A tryptophan on one of the target's helices, with a phenylalanine one turn away, gave this site its most distinctive feature: an aromatic patch in otherwise largely polar and charged surroundings. The target was a 4'-phosphopantetheinyl transferase from Streptomyces, and the binder was a nanobody. None of the nanobodies described here was made or assayed, so all structures and effects on binding are predictions.

Target sequence: MKSAAAANEFITCRAAVRRILSEFLQVPTGSITIGRNPCPKCHSRQHGPPAIHRPATDRWISISHTTGLGLLAVSPFPVGVDVEAVRQVRTDELADTTTTPAERHALLAQPPGTARSTAFLRCWTRKEAVLKATGVGIGSDLNQLETRFWAPGPAHITTNATGTPTTWRVDTLPLPHPWIAALALPHHTPHAVTLQHH

Starting nanobody: QVQLQESGGGLVQAGGSLRLSCAGSGRTSSLSEMAWFRQAPGKEREFVSSINFILLTIVYRDSVKGRFTIARDNAANAVYLQMNSLKPEDTAVYYCAARERAFDFAYWGQGTQVTVSS

In silico complex, binder last:
Amino acid sequence: MKSAAAANEFITCRAAVRRILSEFLQVPTGSITIGRNPCPKCHSRQHGPPAIHRPATDRWISISHTTGLGLLAVSPFPVGVDVEAVRQVRTDELADTTTTPAERHALLAQPPGTARSTAFLRCWTRKEAVLKATGVGIGSDLNQLETRFWAPGPAHITTNATGTPTTWRVDTLPLPHPWIAALALPHHTPHAVTLQHH
Amino acid sequence: QVQLQESGGGLVQAGGSLRLSCAGSGRTSSLSEMAWFRQAPGKEREFVSSINFILLTIVYRDSVKGRFTIARDNAANAVYLQMNSLKPEDTAVYYCAARERAFDFAYWGQGTQVTVSS
């Protein structure tokens, strides 16, 4: 059986995104315009988070893709999603710039090789999901975002990228090997999440 | 703010090779990832390959894995796509794209045509 991954490459993801949004918003696919909102920090329209421009909607989206899989999150709240395919990552070269001291300790508790690379990607996807949810891509130090990737359940991460502290709930999504993904939402949002394959 | 320009496209026979280049200018130091996408006539734009400047990792679309190689030249502020064993199915306009951390790809080149004949 072919995995959802093969059907969710970026172009497939864009076609599926338009079809999914058409069904979700109950409008024809041709009436949907996806663009970018202004960056919350610098106000540039050239690099802000993705958004549905038409039709008018109160929905937020986040898009991520990796080898063999694309993800679309649709939410009534600011949202971030990130996905990676498990692969060898040079964790010892990246840890100082990408992990907190607690994360580095938990990472080194894993055997070298695939287990450590997988742990690192759990950490990485949680950080990226939170940063996507903030809508600000520049200036955040990854080694200052504590994801608690080693603990079961969600983590709560407070960011101050826009000048106002905001707390996000981030959790790892239950995807089959080889994918690792995380979803971030404001910490007070309902816990209802639906995964659909396309 | 960031401008991307592709080059290296052209006509090649099946089984041949091409090397695409993407030169970035402007505030390129803020970029976290660059990628190649392609669009064939009548089809949606599709992901081909990417290189992440922070994770130092590379991703390929399954159908090009083993045939295409993406690489970065930091000195030239450029990303390359070496395309080997080309097939007619690879015919498309190829686009270079770039993103900053936590944003989707927002900077795009104009595209370069690649045509693979039988």

Residues were numbered sequentially along each chain, not by an antibody scheme. Every substitution was made in the nanobody, on the best design so far, called the template.

Changing glutamate 100 to proline in CDR3 was expected to reduce affinity. The glutamate had lain against the target's His47 and hydrogen-bonded to it, whereas the variant could not be placed reliably on the target. Proline lacks a polar side chain and constrains the backbone, and either could have mattered.

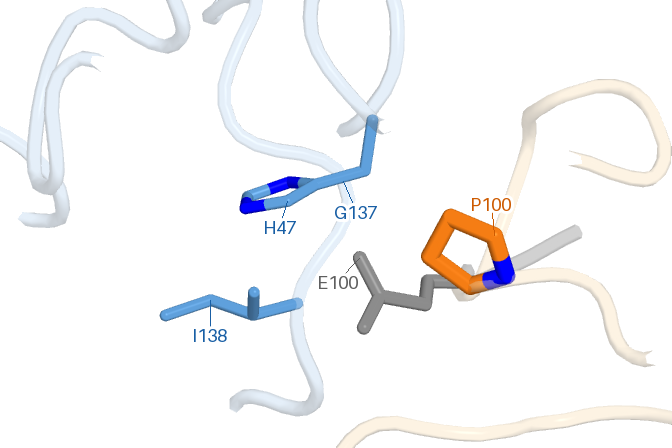
Glutamate 100 to proline near the target's His47, Gly137 and Ile138, with the old side chain in gray, the new one in orange and target residues in blue. Throughout, dashed lines are the polar contacts of just the one model drawn; only those that persist from model to model count as bonds in the text.

With arginine 99 changed to asparagine, also in CDR3, the nanobody was predicted to bind worse. The arginine had formed a salt bridge with the target's Glu128, despite the like charge of nearby Lys132. A short, neutral amide cannot make that ion pair, which may explain why no dependable binding mode emerged.

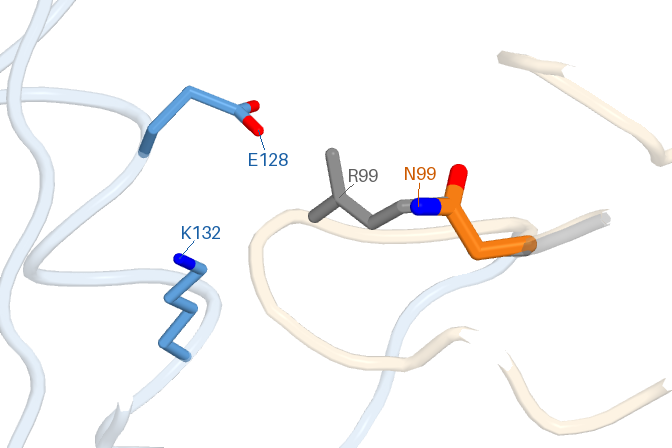
Arginine 99 to asparagine, laid onto the earlier design's pose, with the target's Glu128 and Lys132.

Alanine 102 to threonine in CDR3 was inferior by the score. The alanine had nestled against the target's Leu131, Lys132 and Gly137. The variant's placement was uncertain, but a branched, polar side chain was plausibly too much for a spot that had suited a methyl group.

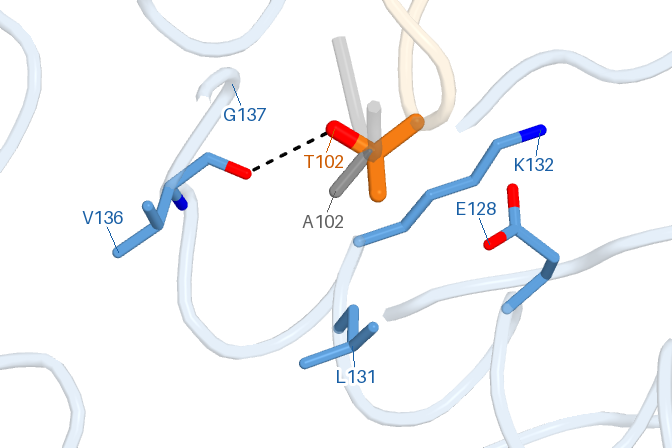
Alanine 102 to threonine among the target's Glu128, Leu131, Lys132, Val136 and Gly137.

The CDR3 substitution of aspartate 104 to phenylalanine was expected to lower affinity. The aspartate had rested on the target's Pro50. An aromatic ring can stack well on proline, yet this variant gave no trustworthy complex, and that contact alone did not explain the loss.

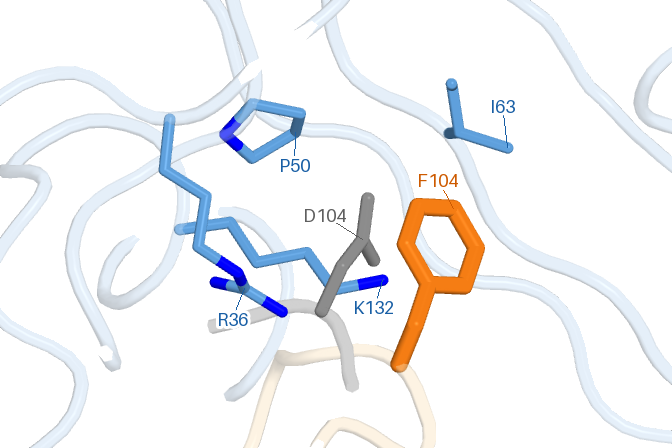
Aspartate 104 to phenylalanine near the target's Arg36, Pro50, Ile63 and Lys132.

In CDR2, threonine 57 to tyrosine was predicted to bind worse. Threonine had both touched the target's Arg87 and hydrogen-bonded to it. Tyrosine carries its hydroxyl much farther from the backbone and probably could not reproduce that geometry, although its own position remained unresolved.

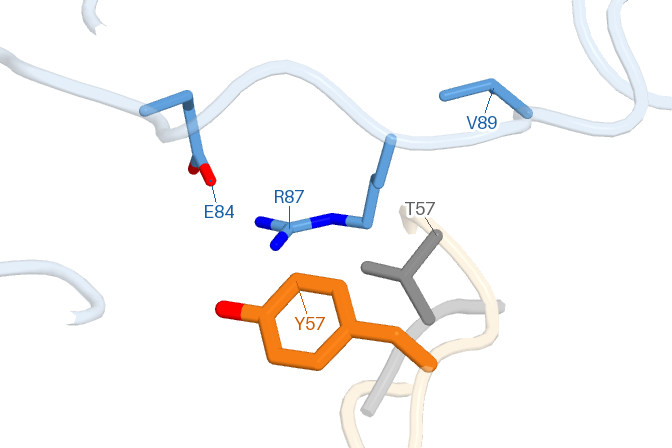
Threonine 57 to tyrosine beside the target's Glu84, Arg87 and Val89.

Serine 30 to threonine in CDR1 left the score essentially unchanged, and the template was kept. The serine had made no persistent contact with the target, and the model of the variant was too uncertain to show whether the added methyl found one.

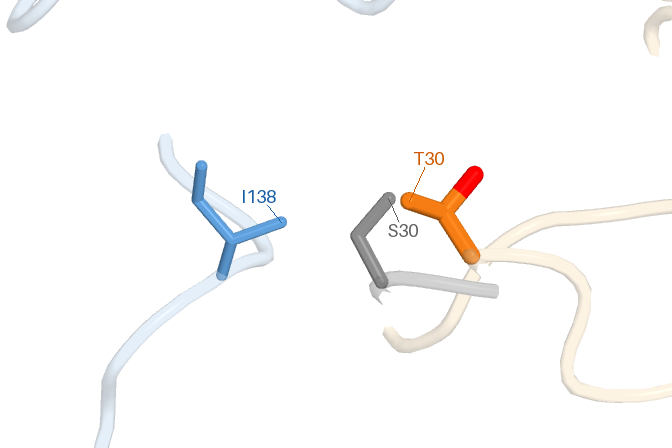
Serine 30 to threonine near the target's Ile138.

Reduced affinity was expected for leucine 55 to arginine. This CDR2 leucine had sat on the aromatic patch, the target's Phe120 and Trp124. No reliable arrangement was found with arginine, presumably because it brought a charge into a hydrophobic contact.

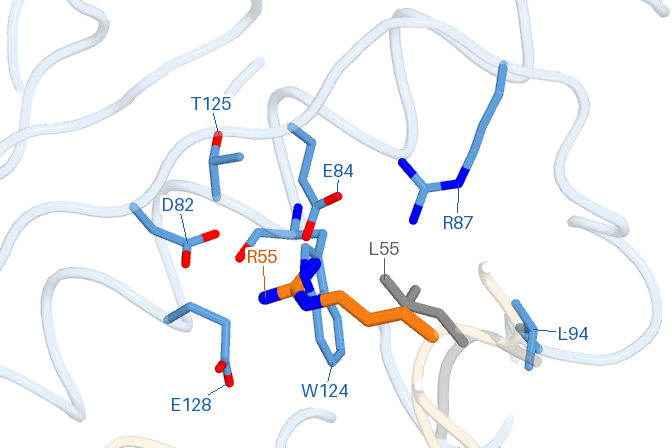
Leucine 55 to arginine, laid onto the earlier design's pose, with target residues including Glu84, Arg87, Leu94 and Trp124.

Isoleucine 58 to glutamine in CDR2 was predicted to bind far better, and this variant became the template. The isoleucine had had no lasting target contact, and the glutamine only grazed the target's Arg87. Elsewhere, the nanobody's framework Glu44 gained a salt bridge with the target's Arg19 and a contact with Ala15. The effect therefore seemed indirect, perhaps a change in how the nanobody settled, since the glutamine's own contact could hardly account for it.

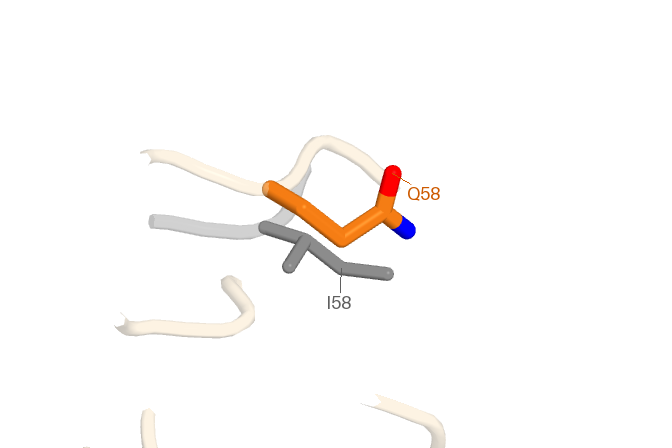
Isoleucine 58 to glutamine, with no target residue close enough to be drawn.

Next door, leucine 56 to arginine was expected to enhance affinity and was carried forward. The leucine had touched the target's Leu94 in the starting design but had no steady partner in the current template. Arginine reached the target's Glu93 and formed a salt bridge. That pairing apparently outweighed both the nearby positive charge of the target's Arg90 and a lost contact between the nanobody's Ala106 and the target's Arg36.

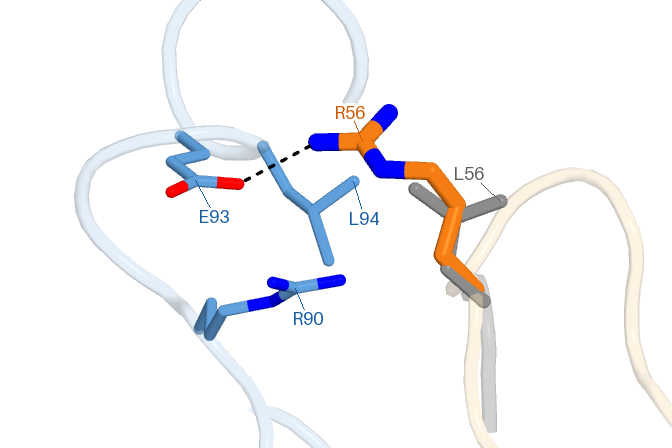
Leucine 56 to arginine with the target's Arg90, Glu93 and Leu94.

Arginine 27 to serine in CDR1 was predicted to bind about as well as the template and was not adopted. Neither side chain engaged the target consistently. The nanobody's Phe103 lost contact with the target's Val136 and Gly137, at no evident cost.

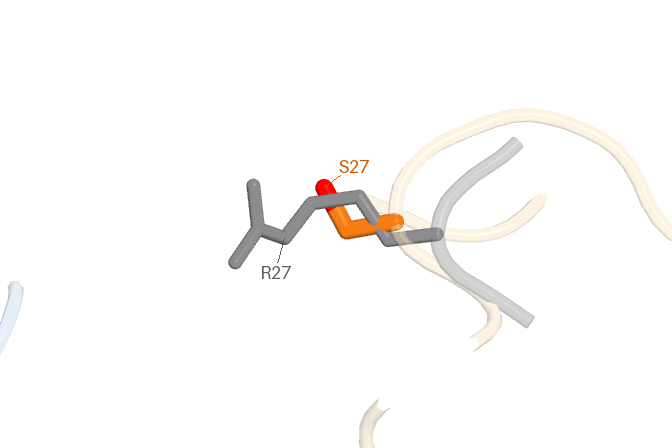
Arginine 27 to serine, with no target residue near enough to be shown.

Leucine 55 to methionine was neither superior nor inferior by the score, so leucine stayed. The flexible, nonpolar methionine kept the target's Phe120 and Trp124 and also reached Leu94 and Leu121. The nanobody's Glu100 gained contact with the target's His47, while its Tyr60 lost a backbone hydrogen bond to the target's Thr67. Broader contact thus brought no net advantage.

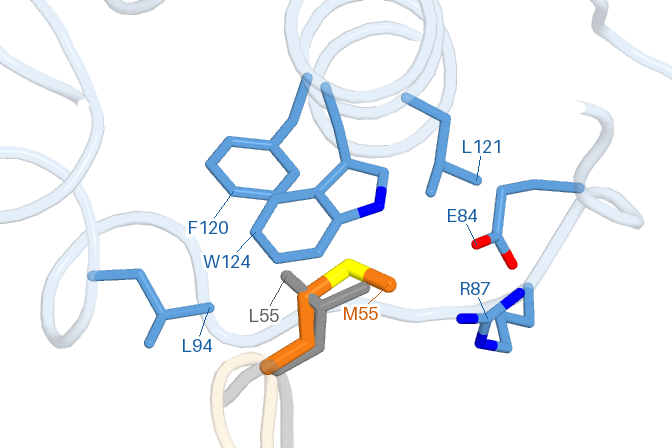
Leucine 55 to methionine among target residues including Leu94, Phe120, Leu121 and Trp124.

Together, leucine 55 to valine and phenylalanine 103 to tryptophan were expected to reduce affinity sharply. The leucine had covered the aromatic patch, while the CDR3 phenylalanine had lain between two target loops, His47 to Pro49 and Gly135 to Gly137. The variant had no convincing docked position. Valine may have been too short or tryptophan too bulky, but their effects could not be separated.

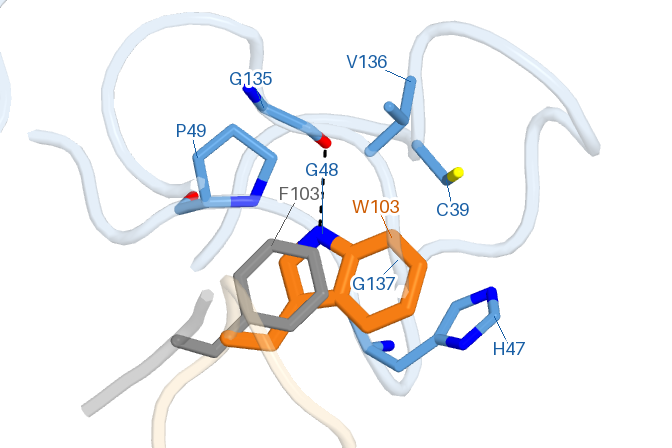
Phenylalanine 103 to tryptophan between the target's His47 to Pro49 and Gly135 to Gly137.

Valine 59 to alanine in CDR2 was far inferior by the score. Valine had packed against the target's Thr67 and Arg87, whereas alanine merely brushed Thr67. The nanobody's Phe47 also lost the target's Thr66, and its Tyr60 lost the backbone hydrogen bond to Thr67. Despite new contacts with the target's Thr12 and His47, removing two methyl groups seemed to loosen a whole patch.

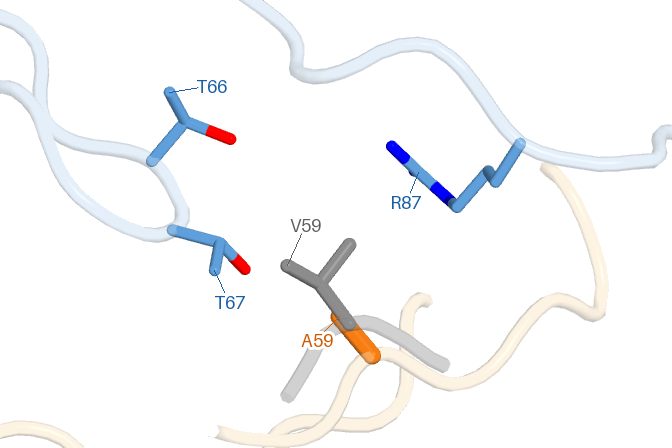
Valine 59 to alanine beside the target's Thr66, Thr67 and Arg87.

Arginine 99 to tyrosine was predicted to bind worse. The salt bridge to the target's Glu128 disappeared, the ring lay against the target's Phe10 and His65, and the nanobody shifted. Its Glu100 gained a salt bridge with the target's Arg36, and its Phe103 found new packing. These apparently did not compensate, as the framework also lost its hold on the target's Arg19, Thr66 and Thr67.

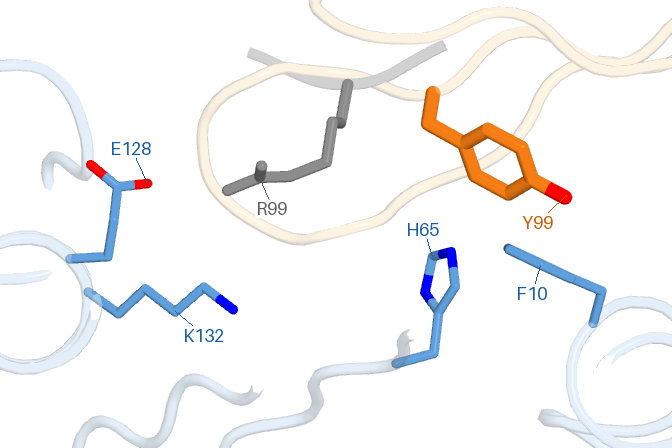
Arginine 99 to tyrosine with the target's Phe10, His65, Glu128 and Lys132.

A large drop in affinity was expected from aspartate 104 to lysine. In this template the aspartate had rested on the target's Ile63, and with lysine no credible complex formed in the model. The longer, oppositely charged side chain may have fitted poorly, though the contacts did not establish why.

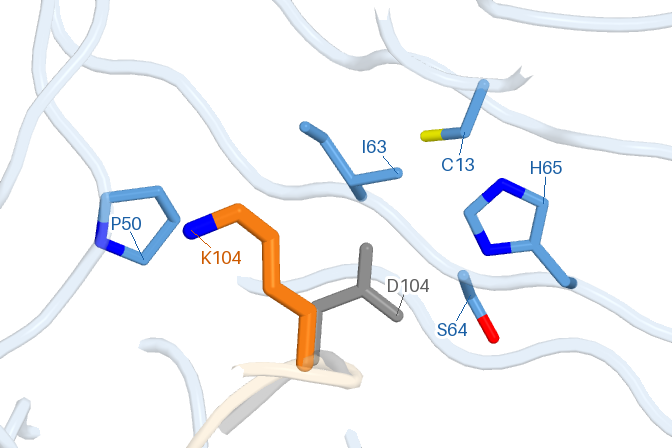
Aspartate 104 to lysine, laid onto the earlier design's pose, with target residues including Pro50, Ile63 and His65.

With asparagine 52 changed to phenylalanine in CDR2, the nanobody was predicted to bind far worse. Asparagine had only skimmed the target's Trp124, and the new ring lay against the target's acidic Glu84. The nanobody's Ala106 regained the target's Arg36, but the framework contacts with the target's Arg19, Thr66 and Thr67 vanished. The extra bulk probably disturbed the wider fit.

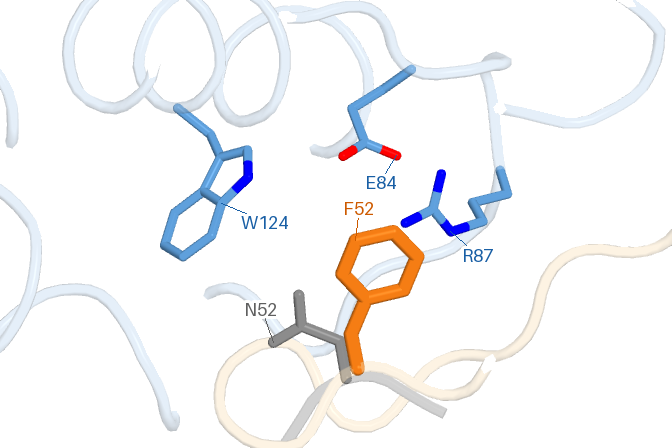
Asparagine 52 to phenylalanine near the target's Glu84, Arg87 and Trp124.

Combining serine 30 to threonine with phenylalanine 103 to glycine was superior by the score, and both entered the template. Threonine touched the target's Ile138, where serine had had no regular partner. Glycine gave up the ring's contacts with both target loops and scarcely met the target's Lys132, while the nanobody's Ala102 traded the target's Leu131 for Gly135. CDR3 may have relaxed into a different fit. Threonine alone had been neutral on an earlier template, but glycine was never tried alone, so the gain belonged to the pair.

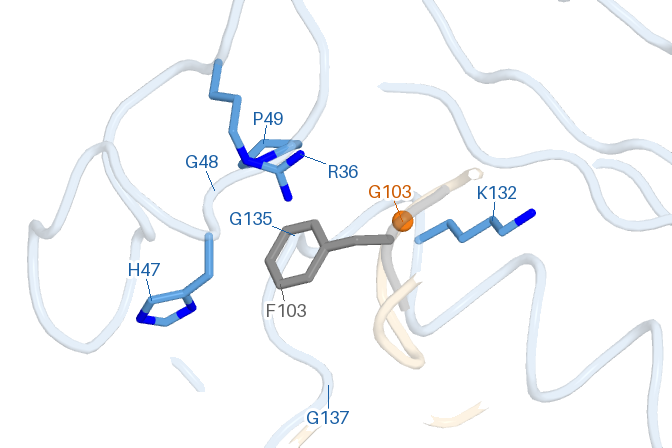
Phenylalanine 103 to glycine with target residues including His47, Pro49, Lys132, Gly135 and Gly137.

Arginine 99 to lysine was expected to reduce affinity. Lysine stayed near the like charge of the target's Lys132 but lost the salt bridge to Glu128. The nanobody's Glu33 also approached the target's similarly charged Glu84, and its Ala102 exchanged the target's Gly135 and Val136 for Leu131. Since asparagine, tyrosine and lysine all fared worse, the position seemed to need arginine's reach and broad guanidinium group as well as its charge.

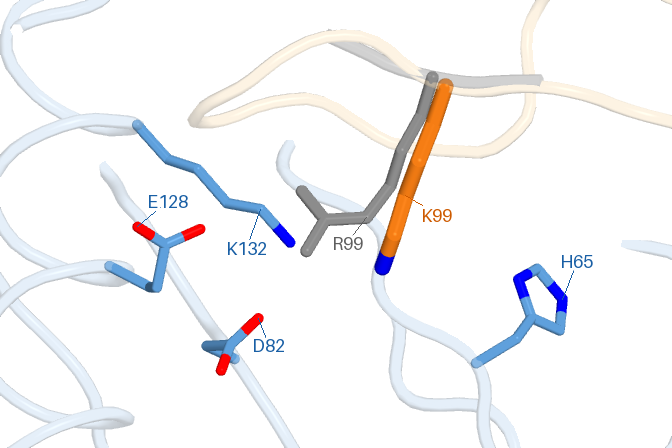
Arginine 99 to lysine with the target's His65, Asp82, Glu128 and Lys132.

The best design overall carried serine 30 to threonine, leucine 56 to arginine, isoleucine 58 to glutamine and phenylalanine 103 to glycine. It was predicted to bind far better than the starting nanobody, and its interface was modelled with confidence.

Final nanobody: QVQLQESGGGLVQAGGSLRLSCAGSGRTSTLSEMAWFRQAPGKEREFVSSINFILRTQVYRDSVKGRFTIARDNAANAVYLQMNSLKPEDTAVYYCAARERAGDFAYWGQGTQVTVSS

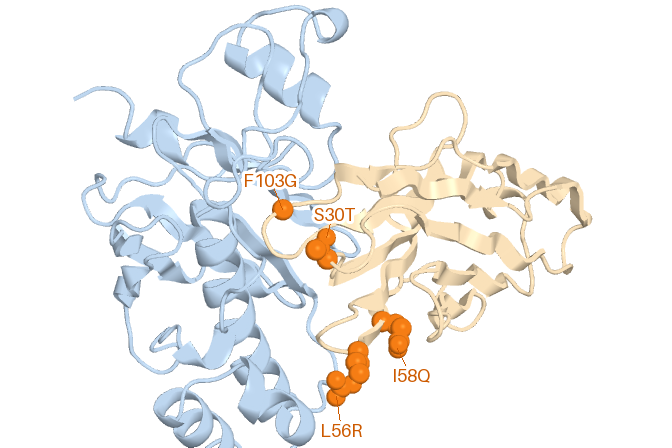
The whole final complex, with the target in pale blue, the nanobody in pale orange and the side chains that differ from the start as orange spheres.

The predictions favored an interface shared among CDR2, CDR3 and the framework. The target's Phe120 and Trp124 suited nonpolar cover, from the nanobody's Ile54 and a leucine or methionine at 55. Salt bridges paired the nanobody's Arg99 with the target's Glu128, its Arg56 with Glu93, and its Glu44 with Arg19. The target's Thr66, Thr67 and Arg87 were held by the nanobody's Phe47, Thr57, Val59 and Tyr60, with polar glutamine preferred at 58.

In CDR3, the predictions favored Glu100 against the target's His47, a small Ala102 beside the target's Gly135 and Val136, and Asp104, which ended up hydrogen-bonded to the target's His65. Glycine at 103 was favored in company with Thr30. They argued against larger side chains at nanobody positions 52, 57, 102 and 104, proline at 100, a positive charge at 55, a smaller residue at 59, and every tested replacement for Arg99.